The site on this bacterial heme-degrading domain-containing protein poses a mixed chemical problem. Glutamate and aspartate side chains, which are costly to strip of water without a polar partner, lie beside phenylalanines and a methionine, which prefer nonpolar cover. A binder has to accommodate both within a small area.

Target sequence: MDTGIELEKFTNSMALEMGLAVVGLAKSRNQYIALEINRLNQSVFLFVDDSLPVDKHNWLRRKANVAKQFEESSLNVKNDLKNGNMTLEKSFGLDEKDFIAKGGSIPIFVKNAGMVATITVSGLHDEEDHKIIIDALKGKYF

Starting binder, a nanobody: QVQLVESGGGLVQAEGSLRLSCLVSGDVSSLYQMGWYRQAPGKQREFVARILRSGKPLYADSVRGRFTISKDNSKKTLYLQMGSLQPEDTAVYYCRLGKSYSYWGQGTQVTVSS

This is the structural model for those sequences.
Amino acid sequence: MDTGIELEKFTNSMALEMGLAVVGLAKSRNQYIALEINRLNQSVFLFVDDSLPVDKHNWLRRKANVAKQFEESSLNVKNDLKNGNMTLEKSFGLDEKDFIAKGGSIPIFVKNAGMVATITVSGLHDEEDHKIIIDALKGKYF
Amino acid sequence: QVQLVESGGGLVQAEGSLRLSCLVSGDVSSLYQMGWYRQAPGKQREFVARILRSGKPLYADSVRGRFTISKDNSKKTLYLQMGSLQPEDTAVYYCRLGKSYSYWGQGTQVTVSS
Repeated sequence: MDTGIELEKFTNSMALEMGLAVVGLAKSRNQYIALEINRLNQSVFLFVDDSLPVDKHNWLRRKANVAKQFEESSLNVKNDLKNGNMTLEKSFGLDEKDFIAKGGSIPIFVKNAGMVATITVSGLHDEEDHKIIIDALKGKYF
Repeated sequence: QVQLVESGGGLVQAEGSLRLSCLVSGDVSSLYQMGWYRQAPGKQREFVARILRSGKPLYADSVRGRFTISKDNSKKTLYLQMGSLQPEDTAVYYCRLGKSYSYWGQGTQVTVSS
């Protein structure tokens, strides 16, 4: 599903499992990532590989803000902006210090409850940041 | 095999109103992430309005307060109520369904005379 991950329920224990699955897949691929699962502005899983620059927390936050604002993956938002010849600032009044439309953040929806969280990766090319989330979680959670 | 068909365009005087409709047909399980775009002669296509999965609308700054987007899921139809139209609103208006695949309609012409 392009707009997000849809689950029957979402708990902090599931966030731990999902975070470890994505980090584990990255390690098996010799890929270095930062990952956060954020629940209504509460971080419930955070990992930043030792090899990454200290500013990766800011990239995670800015990508997640896009997924929250638009209720779809930050990759889809990037593509929508390009396709419509738009920018976050000019078309939506969203400040680039708080929002960045690059792949790597995916909203999590619970059936009949709406969006409850985001899962966000940074550290790879942005399309790969998006893809590793899908690769790690598809078939187990959705 | 998703098709989007826009209608409701036409010629209107400045300060007038129009209502655009976009009928969605084909193998579509839901109508989320639908929106309107427009392209004026000699310009690139630009965002106008969209409906988020929650039903919350988003608008371009240039149309906020004048245009209202809505949808009727039972009729598979997206609407754009355009008020206080100005000559700079003259464009071909396109309906879009944003998913993994971007689906676009063929457009409907809106011409606002001064």

Residues are numbered sequentially along each chain, with no antibody numbering scheme. All structures and outcomes here were computed, and none was tested in the laboratory. Each mutant was made from, and compared with, the best design up to that point, called the working design.

## Mutant 1: R50K/L52T/L58F/S100N

In the binder's CDR2, R50 formed salt bridges with target E72 and D80, L52 lay against target F70 and E71, and L58 against target F70 and F92. In CDR3, S100 hydrogen-bonded to target D2. The mutant was predicted to bind more tightly and became the working design.

K50 kept the salt bridges, F58 met the same aromatic rings, T52 added a hydrogen bond to target E71, and N100 bonded to the backbone of target M1. Better polar and aromatic matching may have helped, but no single change could be credited.

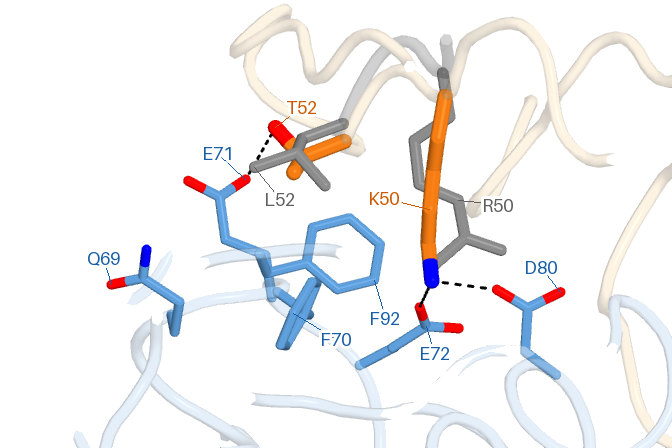
R50K and L52T near target F70, E71, E72 and D80, with old side chains gray, new ones orange and target residues blue. Dashes in these pictures mark polar contacts in a single prediction; the text goes by what most predictions agree on, which may be fewer bonds.

## Mutant 2: T52S/S54F/K99H

Binder T52 and S54 both hydrogen-bonded to target E71, while K99 in CDR3 only grazed target M1 and T3. Predicted affinity fell sharply, and the changes were dropped.

No reliable binding arrangement emerged. Replacing the S54 hydroxyl with a bulky ring beside a carboxylate was a plausible cause, though untested alone.

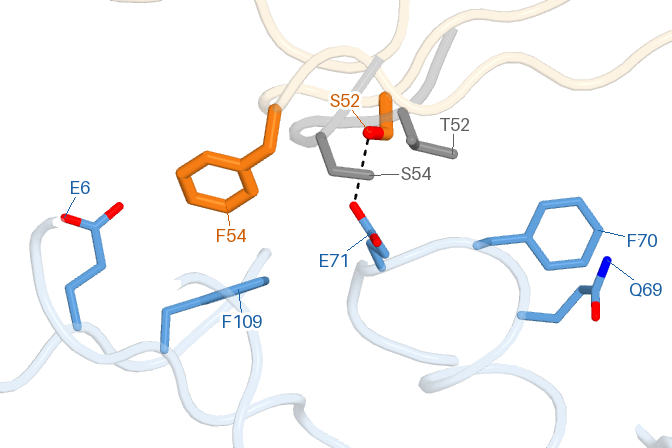
T52S and S54F near target E6, F70, E71 and F109.

## Mutant 3: Y101F

Y101, in the binder's CDR3, made only glancing contact with target M1. Removing its hydroxyl left predicted binding about the same, and tyrosine was retained.

F101 had no consistent target contact, suggesting that the hydroxyl contributed little at this stage.

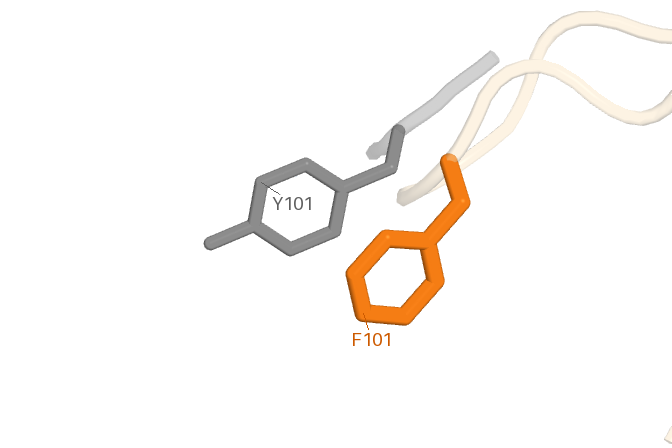
Y101F, with no target residue close enough to be drawn.

## Mutant 4: T52K/N100M/S102Y

Binder T52 rested against target F70 and bonded to E71, while N100 and S102 hydrogen-bonded to target M1 and N83, respectively. The mutant was predicted to bind far worse and was set aside.

It could not be placed on the target with confidence. Each change enlarged a small polar residue at the interface, so crowding or lost hydrogen bonds could have been responsible.

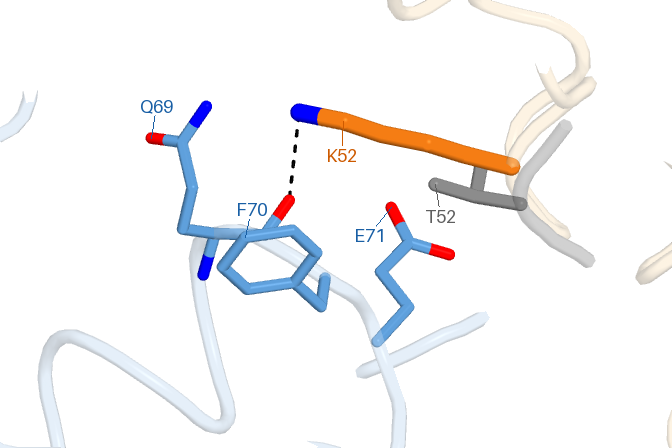
T52K near target Q69, F70 and E71.

## Mutant 5: Q33S

Q33, in the binder's CDR1, touched and hydrogen-bonded to target E72. Shortening it was predicted to boost binding, and S33 was carried forward.

Serine kept the same interactions. Binder Y32 now lay against target G4 and F109, and framework F47 gained a backbone hydrogen bond with target G84. The smaller side chain may have let the surfaces settle closer.

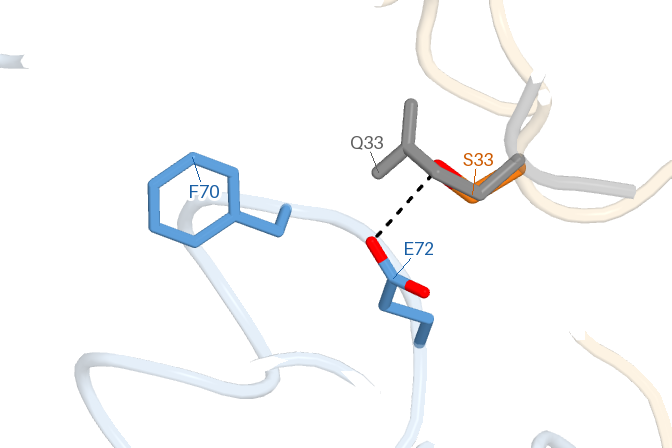
Q33S near target F70 and E72.

## Mutant 6: Y32K

Binder Y32 in CDR1 contacted target G4, E6 and F109 and hydrogen-bonded to E6. Lysine made no appreciable difference to predicted affinity, so Y32 stayed.

K32 formed a salt bridge with target E6 but gave up the ring's packing, and binder N100 lost its main-chain bond to target M1. Gains and losses apparently balanced.

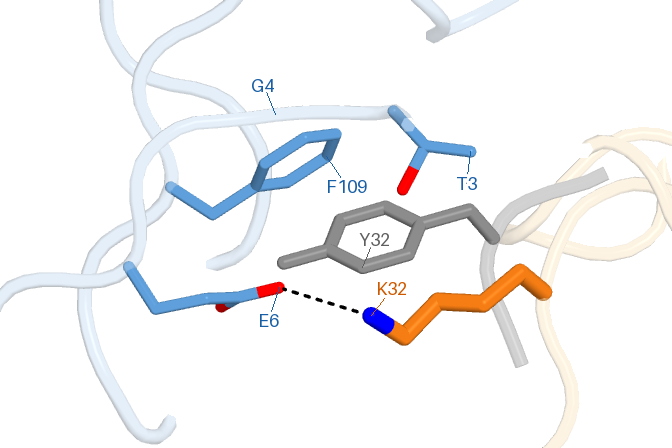
Y32K near target T3, G4, E6 and F109.

## Mutant 7: V28T/S29I/G98I

Binder V28 and S29 in CDR1 had no lasting target contacts, and G98 in CDR3 just brushed target T3 and N76. Predicted affinity rose, and all three changes entered the working design.

The binder shifted: I98 lay against target D80, while binder Y32 lost its contacts with target G4 and E6. T28 and I29 remained off the interface. Isoleucine may have filled space or stiffened CDR3, but its effect was not isolated.

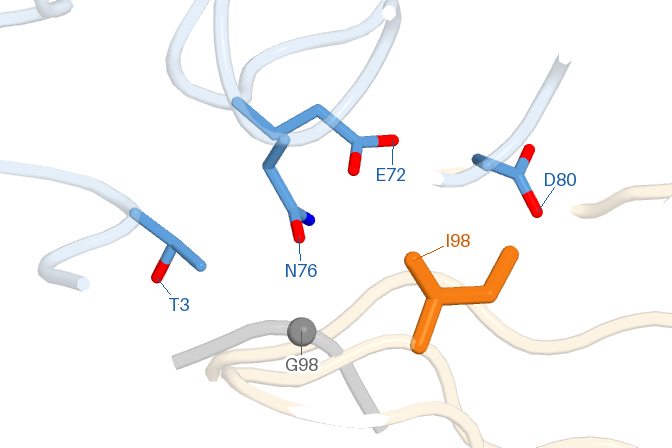
G98I near target T3, E72, N76 and D80.

## Mutant 8: L31S

L31, in the binder's CDR1, lightly touched target T3 and E6. The change was predicted to diminish binding and was not kept.

S31 still grazed target E6, and binder I98 and K99 gained contacts with target N76. These contacts did not explain the decline.

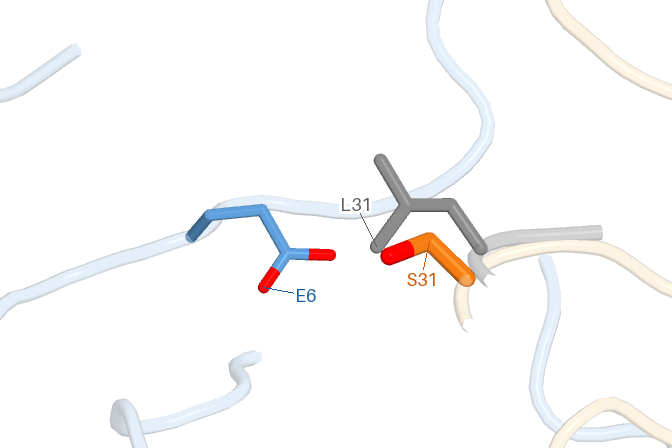
L31S near target E6.

## Mutant 9: Y32F/S54A/F58W/Y59F

Binder S54 hydrogen-bonded to target E71, and F58 covered target Q69, F70 and F92. Binder Y32 and Y59 made marginal contact with target T3 and S91, respectively. This combination was predicted to bind much more weakly, and the working design stood.

A54 lost the bonds to target E71, and binder T52 no longer packed against that glutamate. W58 contacted target F70, M86 and F92, while F32 and F59 stayed peripheral. The weakened hold on E71 was a likely contributor, although tryptophan's bulk could also have mattered.

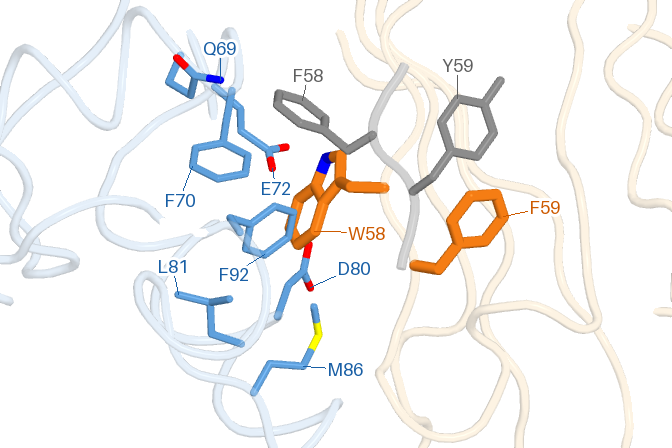
F58W and Y59F near target Q69, F70, M86 and F92.

## Mutant 10: S33K/K56L/Y59F

Binder S33 hydrogen-bonded to target E72, while K56 and Y59 in CDR2 skimmed target Q69 and S91, respectively. Predicted affinity dropped steeply, and none of the changes was adopted.

The binder's position became uncertain. Despite its complementary charge, lysine may have been too long for position 33, consistent with serine outperforming glutamine there. The other changes could not be ruled out.

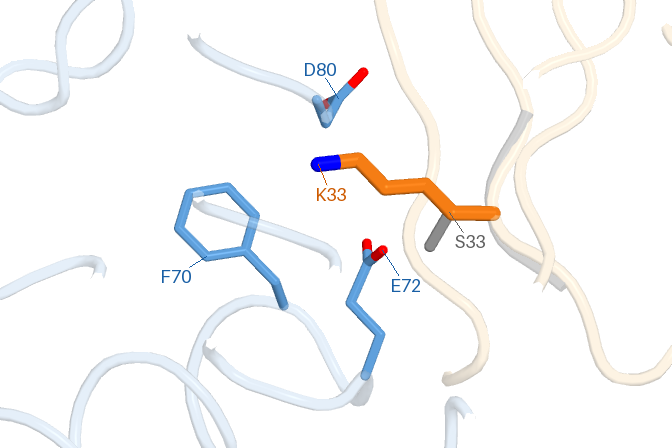
S33K near target F70, E72 and D80, with the mutant laid onto the earlier design's pose.

## Mutant 11: S33Q/F58L/I98G/N100S

These changes restored four starting residues. Binder S33 had bonded to target E72, F58 had covered target Q69, F70 and F92, I98 had touched target D80, and N100 had bonded to target M1. The mutant was predicted to bind worse and was discarded.

Q33 bonded to the backbone of target E71, and S100 to that of target T3. L58 lost target Q69, and G98 lost target D80. Reduced packing offered one explanation, with the individual effects unresolved.

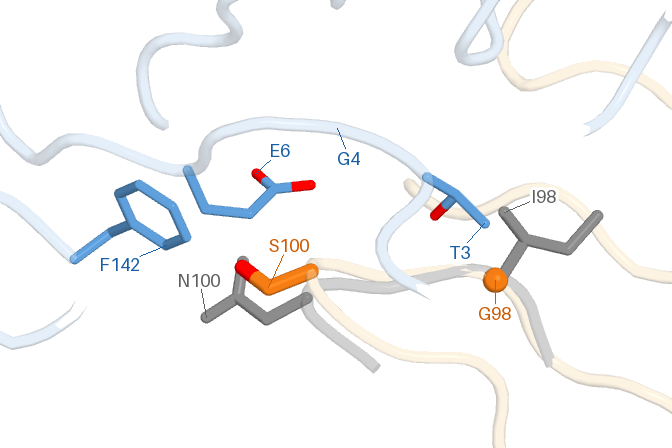
N100S and I98G near target T3, G4 and E6, with the old binder laid onto the new pose.

## Mutant 12: M34V

M34, in the binder's CDR1, made no persistent contact with the target. With valine, the binder was predicted to bind better, and this became the working design.

V34 was equally out of contact. This position usually faces a nanobody's core, so the benefit may have come indirectly through loop positioning.

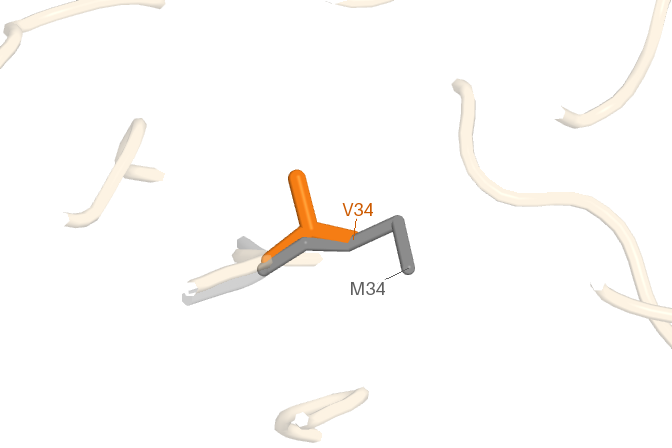
M34V, with the old binder laid onto the new pose and no target residue close enough to be drawn.

## Mutant 13: L31S

This change was tried again with V34 present, where binder L31 only grazed target N112. Predicted affinity fell a long way, and leucine stayed.

S31 had no stable target contact. Binder K50 lost its hydrogen bond to the backbone of target F70, and binder R96 traded target E72 for D80 as its salt-bridge partner. Both L31S results suggested that leucine supported the binder's shape more than it gripped the target.

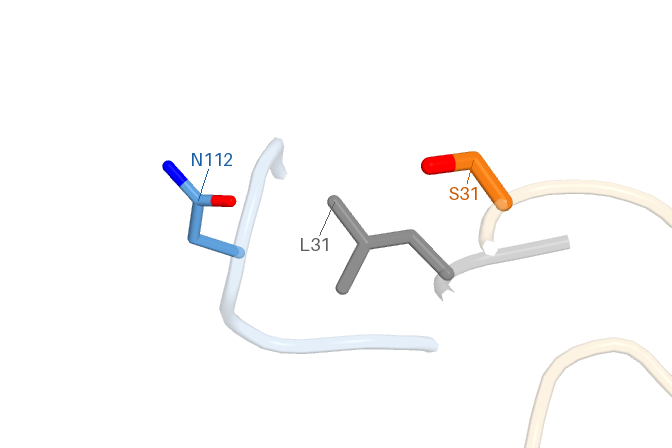
L31S near target N112.

## Mutant 14: F58L

Binder F58, spanning target Q69, F70 and F92, was now changed alone. Leucine was predicted to diminish binding greatly and was rejected.

L58 reached only target F70, the binder moved, and its K50 lost the bond to that residue's backbone. A flat ring probably bridged the target's phenylalanines better than a branched chain, in agreement with mutants 1 and 11.

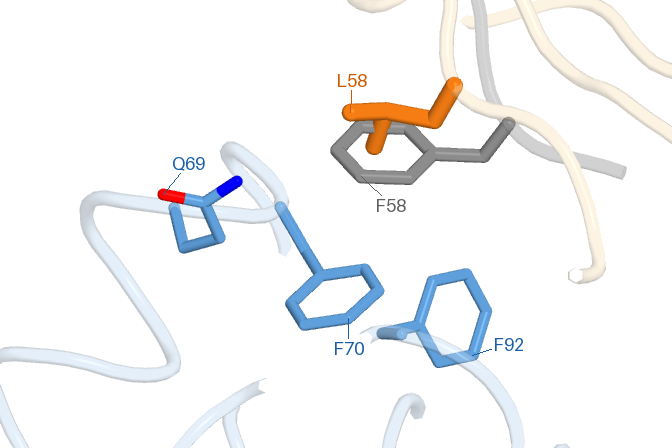
F58L near target Q69, F70 and F92.

## Mutant 15: K50I/R96Y/S102N

Binder K50 and R96 in CDR3 both formed salt bridges with target E72, and hydrogen-bonded to target F70 and N76, respectively. Binder S102 scarcely met target T3. The mutant was predicted to bind far more weakly and went no further.

The binder shifted, leaving I50 just touching target F92, and Y96 and N102 without regular contacts. Depriving target E72 of its positive partners was the likeliest cause, though the changes were not separated.

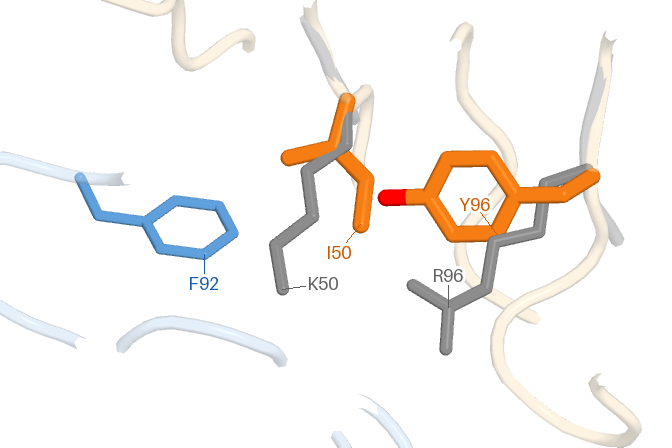
R96Y and K50I with target F92, the old binder laid onto the new pose.

## Mutant 16: P57I

P57, beside F58 in the binder's CDR2, had no sustained target contact. Predicted affinity rose with isoleucine, which was kept.

I57 also stayed off the target, while binder Y101 gained a hydrogen bond to target K138. Removing proline's backbone constraint may have let the loop adjust, but local contacts gave no explanation.

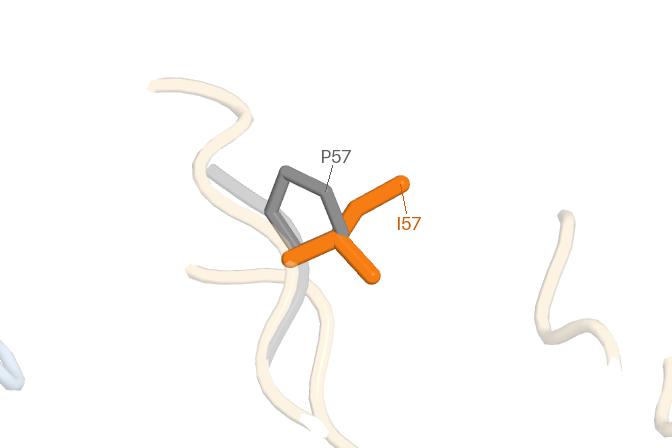
P57I, with no target residue close enough to be drawn.

## What the target asks of a binder

Mutant 16 was the best design overall, with a confidently modelled interface and far tighter predicted binding than the starting nanobody.

Final sequence: QVQLVESGGGLVQAEGSLRLSCLVSGDTISLYSVGWYRQAPGKQREFVAKITRSGKIFYADSVRGRFTISKDNSKKTLYLQMGSLQPEDTAVYYCRLIKNYSYWGQGTQVTVSS

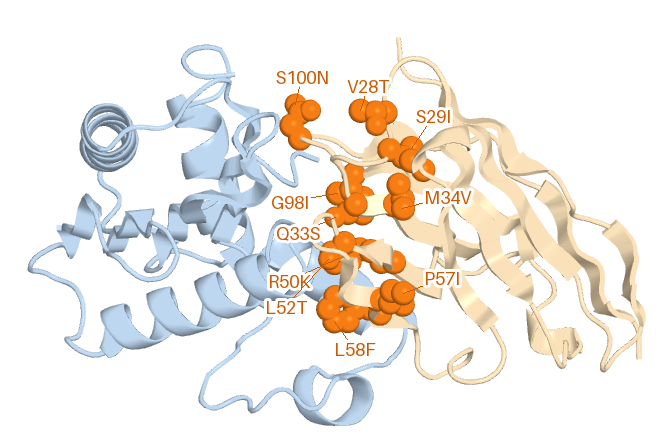
The final complex, with the target pale blue, the binder pale orange and side chains that differ from the start as orange spheres.

The predictions favored a CDR2 matched to target residues 69 to 72. Small hydroxyl-bearing side chains at binder positions 52 and 54 hydrogen-bonded to target E71, joined by a salt bridge from binder K56. Positive charges at binder positions 50 and 96 paired with target E72, and binder R53 paired with target E6. Phenylalanine at binder position 58 covered target F70 and F92, and clearly outperformed leucine.

Around this center, binder framework residues Y37 and F47 met target D80, while A60, D61 and R64 lay along target M86 and S91. Binder N100 and Y101 engaged the target's N-terminus. The predictions also favored serine at binder position 33 and the apparently indirect support of L31, V34 and I57.

They argued against a long side chain at binder position 33, or serine at 31. With less certainty, because those changes came in groups, they also disfavored losing the hydroxyls beside target E71 or the positive charges beside target E72.